Client: The target is a NERD domain-containing protein from Agaricomycetes.

Target sequence: MANRIRNAKSGNDWTRSELSAYNILVEEKSLADFFGVDELPPLSDSMNVFSATEDRREAPDDETYKLLHYLDLANRPKPGQEAAVRVFAKEFLQKLGYDAGRRIVMVLQKLPFIVCGTKCSAQIDICILDEDEILLLVQEEKRFDEPDDPESQLVAEAIAAFQHNNIVREMDLHLPKLDEVTFPAITLYGTFPTFYKIRVTADLDIAVVTGTYPADTTIIHRHIPRLPRRHSEGMKPVDNHKVLIQYFQLFKQFI

Starting minibinder: SKEEKLKKLKELFEKAEAASKAYQEALDELAKKGGDPEAYQEVAKTNYEFAKILSEIFYAIYFPQ

Consultant: Every structure here, and every gain, loss or lack of change, is a computational estimate rather than a measurement.

Client: What does Y59P do to the binder?

Consultant: It is computed to be strongly unfavorable. In the baseline, the best design so far, Tyr59 on the binder's second helix lies against the target's Ile114, Gln163, Ile167 and Asp205, and hydrogen-bonds to Asp205. With proline, no reliable complex is predicted. Proline lacks both the ring's reach and its hydroxyl, and may also distort the helix.

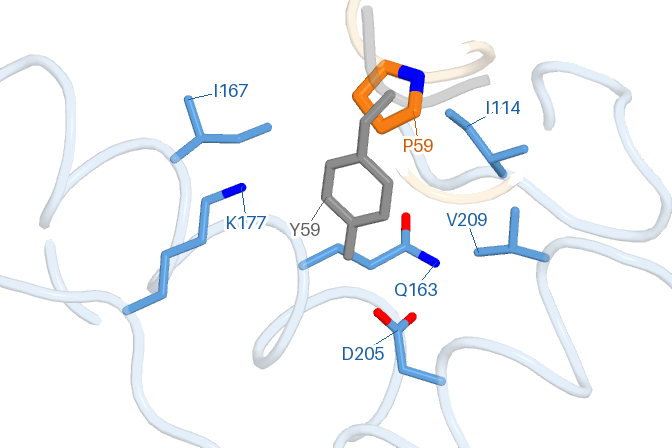
Y59P near target Ile114, Gln163, Ile167 and Asp205, with the old side chain gray, the new one orange and target residues blue. Only one of the repeated predictions is pictured each time, with dashes for its possible hydrogen bonds; the description keeps to bonds found in a majority of the models.

Client: What about F58A, Y59N and Y62M together?

Consultant: This variant is also computed to be very unfavorable. On the same binder helix, Phe58 covers the target's Gly117 and Val209, while Tyr62 meets target Ile114, Gly117, Thr118 and Lys119 and hydrogen-bonds to the Gly117 backbone. The variant has no dependable placement. Losing so much aromatic surface is a plausible cause, but no single mutation can be blamed.

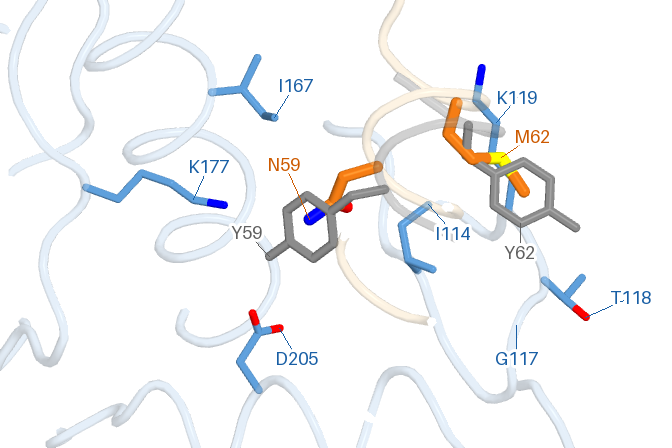
Y62M and Y59N beside target Ile114, Gly117, Lys119 and Asp205.

Client: And S55L with Y59S?

Consultant: The pair is computed to be heavily unfavorable. The binder's small Ser55 sits against target Ile206 and Val209, and the variant's position on the target is uncertain. Leucine could crowd that spot, while serine at 59 is probably too short to put its hydroxyl where tyrosine's was.

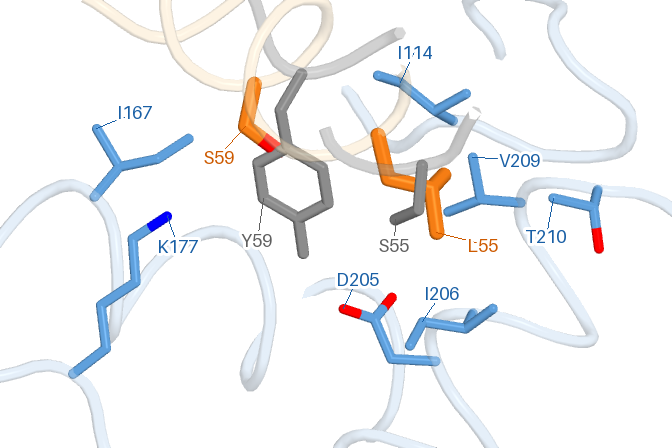
Y59S and S55L with target Ile114, Asp205, Ile206 and Val209.

Client: How do S55V and Y59M fare?

Consultant: They are computed to be strongly unfavorable, again without a trustworthy complex. Methionine is hydrophobic but cannot replace the hydrogen bond to target Asp205, and branched valine suits helices poorly. Since Tyr59 changes too, this says little about binder position 55 itself.

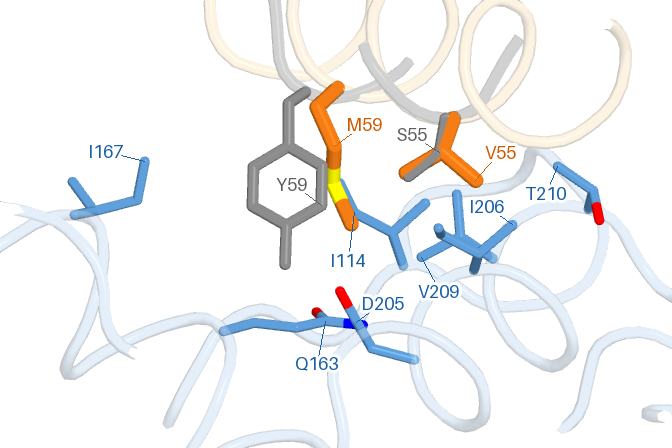
Y59M and S55V overlaid on the baseline pose, near target Ile167, Asp205, Ile206 and Val209.

Client: What happens with Y48L, A51Q and F58Y?

Consultant: The combination is computed to be highly unfavorable. Earlier along the binder's second helix, Tyr48 rests on target Asp203 and Ile206 and hydrogen-bonds to Asp203, while Ala51 only grazes target Ile206 and Thr210. No convincing arrangement emerges for the variant. Leucine cannot make that hydrogen bond, and a hydroxyl at 58 might fit poorly near target Val209, but the effects are inseparable.

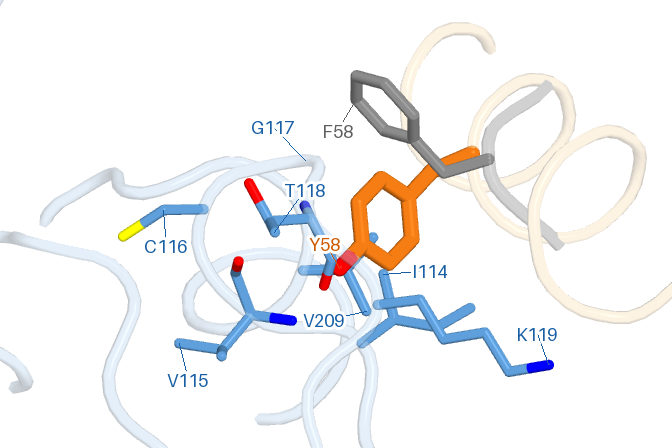
F58Y overlaid on the baseline pose, beside target Ile114, Gly117 and Val209.

Client: What does F63N do alone?

Consultant: It is computed to be plainly unfavorable. Phe63, at the end of that binder helix, spans the target's Pro112, Ile114 and Ile167, whereas asparagine keeps only Ile167. The likely reason is that a short polar side chain leaves this hydrophobic patch poorly covered.

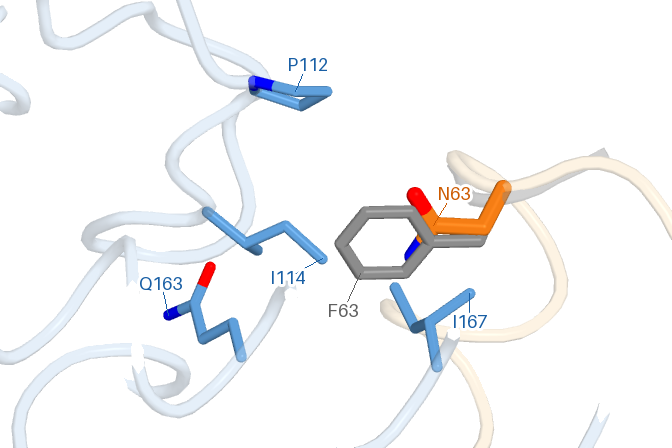
F63N with target Pro112, Ile114 and Ile167.

Client: How about F58N and Y62M?

Consultant: Together they are computed to be very unfavorable. The binder gives up the rings on either side of target Gly117, and the model cannot place it reliably. Asparagine is a polar partner for target Val209, and methionine is less broad and rigid than tyrosine. Either could contribute.

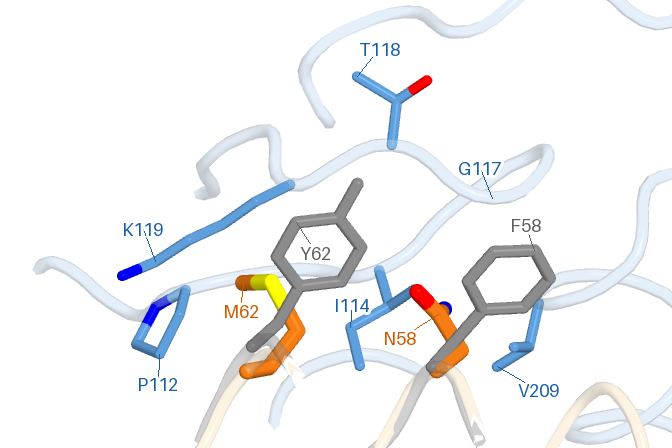
Y62M and F58N overlaid on the baseline pose, around target Ile114, Gly117, Lys119 and Val209.

Client: What is the result of Y59F?

Consultant: Even this is computed to be strongly unfavorable, with no credible complex. Phenylalanine retains the ring and lacks only the hydroxyl that bonds to target Asp205. That suggests hydrophobic bulk is not enough at binder position 59, and that the hydrogen bond helps anchor the helix.

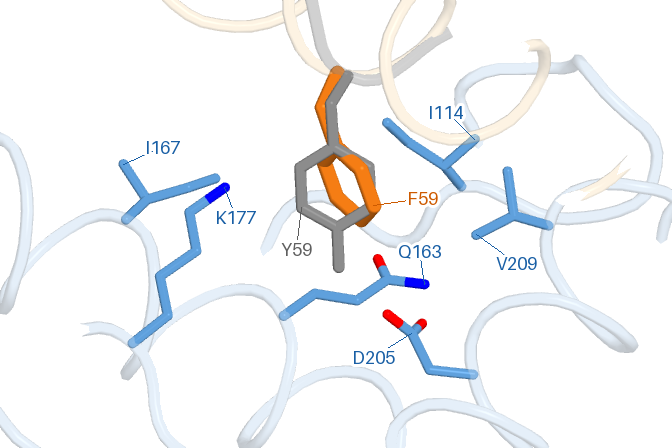
Y59F among target Ile114, Gln163, Ile167 and Asp205.

Client: And Y59R with F63Y?

Consultant: The outcome is computed to be severely unfavorable, and the binder's placement is unresolved. Arginine could in principle pair with target Asp205, but it would bring a flexible, charged chain beside target Ile114 and Ile167. Tyr63 also adds a hydroxyl near that nonpolar surface, so the cause is ambiguous.

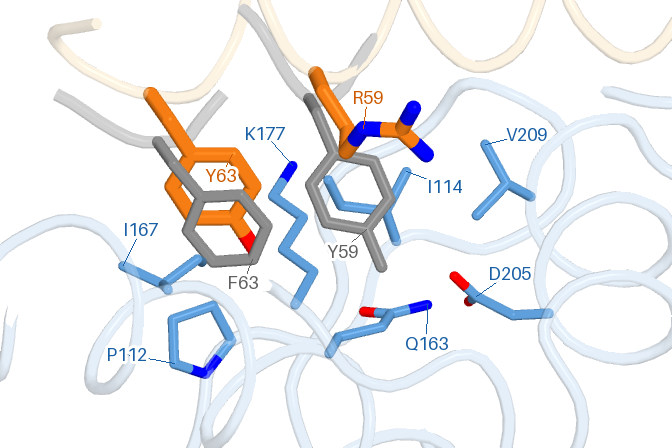
Y59R and F63Y near target Pro112, Ile114, Ile167 and Asp205.

Client: What comes of Y48W, K52R and Y59I?

Consultant: This set is computed to be strongly unfavorable and yields no dependable structure of the pair. It replaces the binder tyrosines that bond to target Asp203 and Asp205, along with Lys52, which leans on target Ile206 from the same helix. Losing Tyr59 may suffice, so tryptophan and arginine cannot be judged individually.

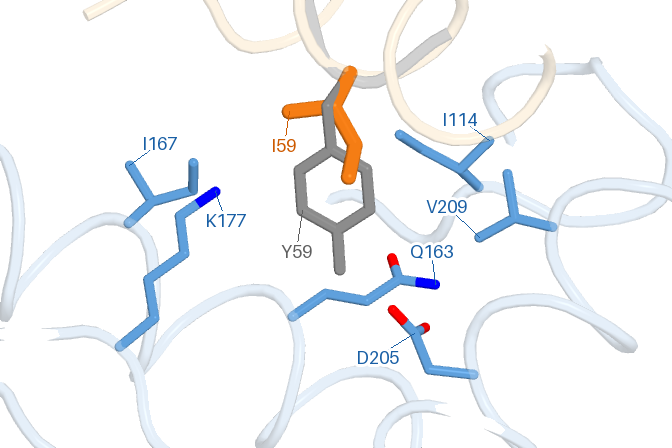
Y59I overlaid on the baseline pose, with target Ile114, Gln163, Ile167 and Asp205.

Client: What about Y62D?

Consultant: That mutation is computed to be highly unfavorable. Although target Lys119 is nearby, the model finds no reliable arrangement with aspartate. A short, charged side chain probably cannot stand in for a ring lying across target Ile114 and the stretch from Gly117 to Lys119.

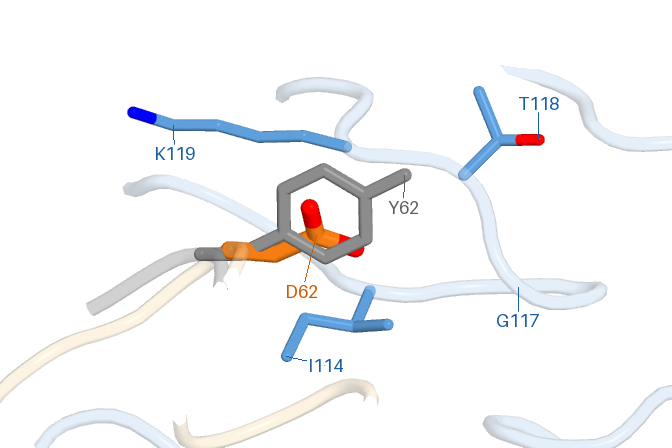
Y62D overlaid on the baseline pose, beside target Ile114, Gly117, Thr118 and Lys119.

Client: How does K52L do?

Consultant: It is computed to be very unfavorable. Leucine touches target Ile206 just as lysine does, but the binder shifts on the target. The contacts do not explain the loss, though they show that a more hydrophobic neighbor for isoleucine need not help.

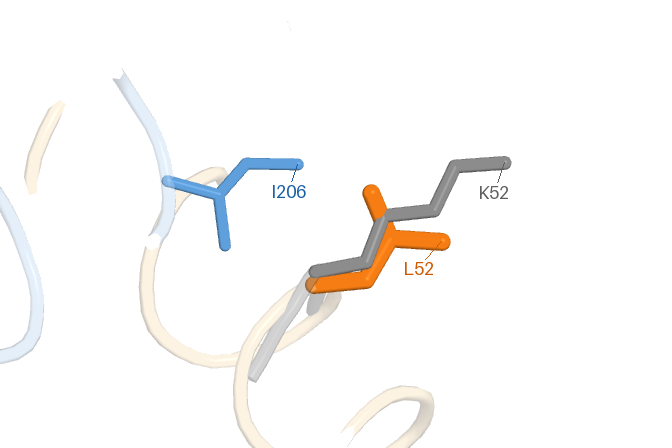
K52L next to target Ile206.

Client: What happens with P37E, I53V and F58L?

Consultant: This variant is computed to be favorable and becomes the baseline, carrying all three mutations forward. Leu58 keeps phenylalanine's contacts with target Gly117 and Val209, so a ring appears unnecessary there. Positions 37 and 53, also in the binder's second helix, have no consistent target contact before or after. They might affect the binder's own fold, but the contacts do not reveal which mutation helps.

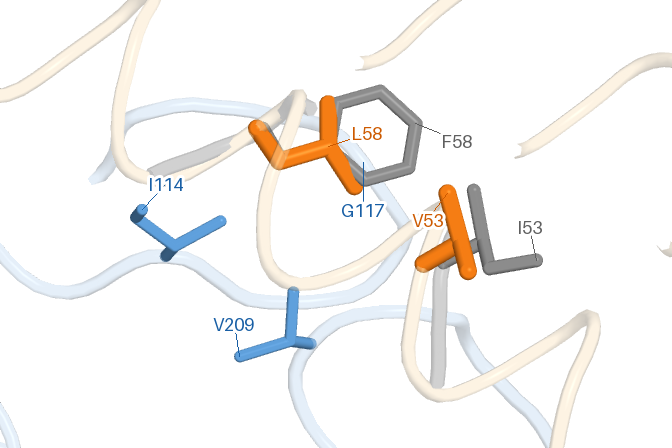
F58L and I53V, shown with target Ile114, Gly117 and Val209.

Client: On that baseline, what does Y62F do?

Consultant: It is computed to be about neutral, so the baseline stays. Phenylalanine retains target Ile114 and Lys119 but loses Thr118 and the hydrogen bond to the Gly117 backbone, while binder Leu58 gains contact with Ile114. Here the ring seems to matter more than the hydroxyl, unlike at position 59.

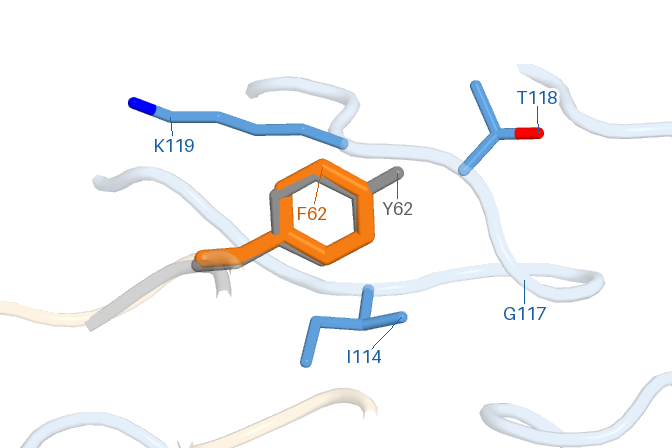
Y62F against target Ile114, Gly117, Thr118 and Lys119.

Client: And Y59F with F63Y?

Consultant: The pair is computed to be strongly unfavorable. Tyr63 keeps phenylalanine's contacts with target Pro112, Ile114 and Ile167. Phe59 still meets target Ile114 and Gln163, but trades Ile167 for Val209 and loses the hydrogen bond to Asp205. Given the earlier result for Y59F alone, that mutation is the likelier cause.

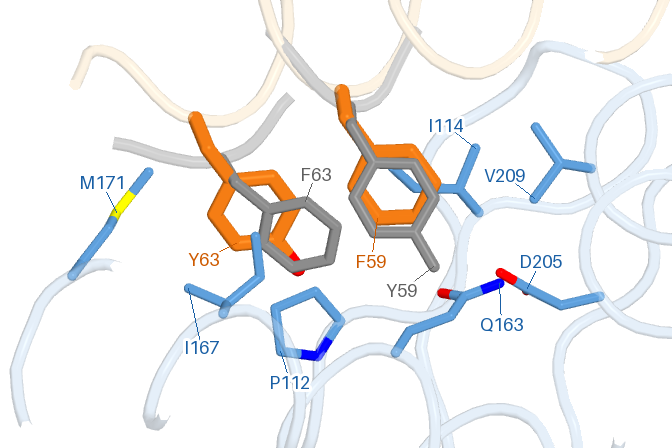
Y59F and F63Y with target Pro112, Ile114, Ile167, Asp205 and Val209.

Client: How do A51S, K52M and Q65V fare?

Consultant: They are computed to be heavily unfavorable, leaving the binder without a reliable position. In the baseline, Ala51 only skims target Ile206 and Thr210, and the terminal Gln65 just brushes target Met171. Replacing Lys52 beside target Ile206 with a nonpolar residue echoes K52L, which makes it a suspect, though it is not isolated here.

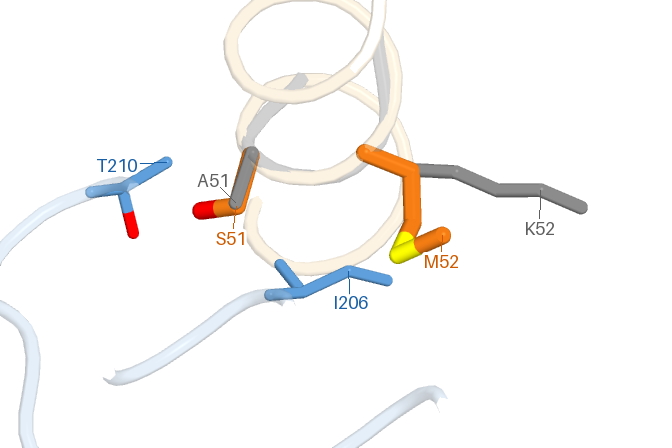
A51S and K52M overlaid on the baseline pose, near target Ile206 and Thr210.

Client: What about Y62F with P64M?

Consultant: This pairing is computed to be favorable, and both mutations enter the baseline. In the binder's terminal loop, Pro64 hardly reaches target Met171, whereas the longer methionine settles against it. Phe62 lies on target Ile114, Thr118 and Lys119 without the backbone hydrogen bond, and binder Leu58 again gains Ile114. Since Y62F alone is neutral, the gain probably comes from Met64, by itself or together with Phe62.

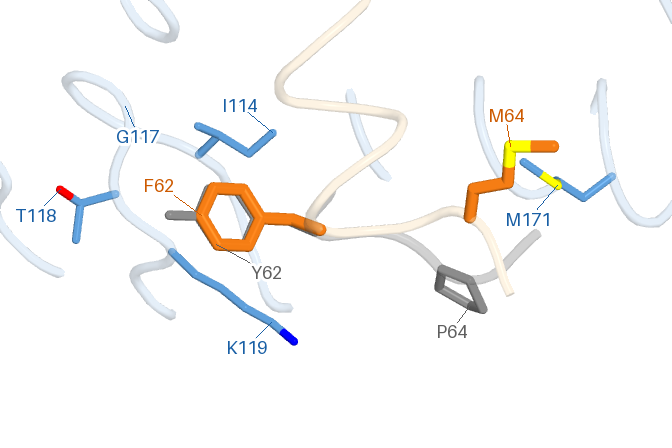
Y62F and P64M with target Ile114, Thr118, Lys119 and Met171.

Client: What does A51H do?

Consultant: It is computed to be favorable and is kept. Alanine makes only glancing contact with target Ile206 and Thr210, while histidine rests on Thr210 and reaches Thr212 in a target loop. Its polar ring plausibly suits these threonines and extends the interface at its edge.

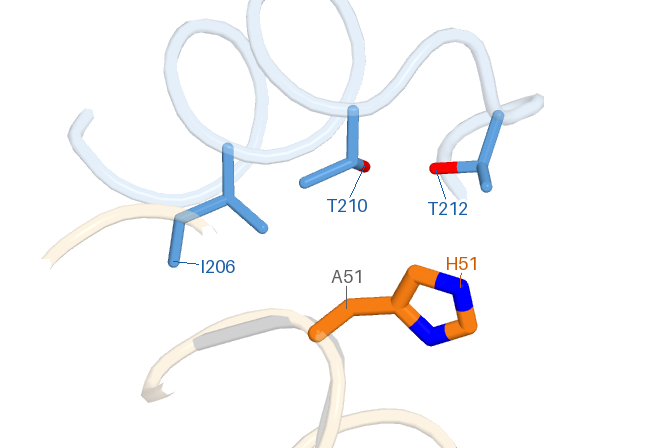
A51H beside target Ile206, Thr210 and Thr212.

Client: Which design is best overall?

Consultant: That latest baseline, with P37E, A51H, I53V, F58L, Y62F and P64M. It is computed to be far more favorable than the start, and its interface is predicted with confidence.

Final minibinder: SKEEKLKKLKELFEKAEAASKAYQEALDELAKKGGDEEAYQEVAKTNYEFHKVLSEILYAIFFMQ

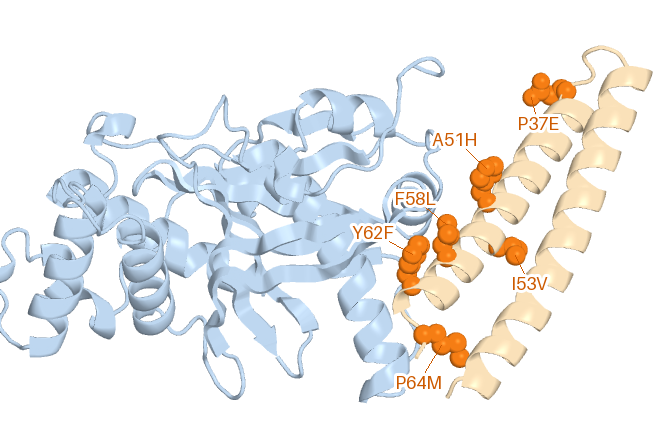
The whole final complex, with the target pale blue, the binder pale orange and side chains that differ from the start as orange spheres.

Client: What does this target want from a binder?

Consultant: The predictions favor a helix that covers hydrophobic patches while offering hydroxyls to the target's aspartates. Binder Tyr59 is the clearest requirement, with its ring against target Ile114 and Ile167 and its hydroxyl at Asp205. Tyr48 similarly engages target Asp203, though it is never changed alone. Binder position 62 suits either aromatic ring tried, over target Ile114 and Lys119, and Phe63 suits target Pro112, Ile114 and Ile167.

Elsewhere on the binder, the predictions support Leu58 near target Val209 and His51 against target Thr210 and Thr212. The best design keeps Lys52 and Ser55 by target Ile206, and Leu54 on target Thr210. Met64 may help, although its contact with target Met171 is not among the final design's main ones.

The predictions argue against replacing Tyr59, even with phenylalanine, putting short polar or charged side chains at binder positions 62 or 63, and exchanging Lys52 for a nonpolar residue.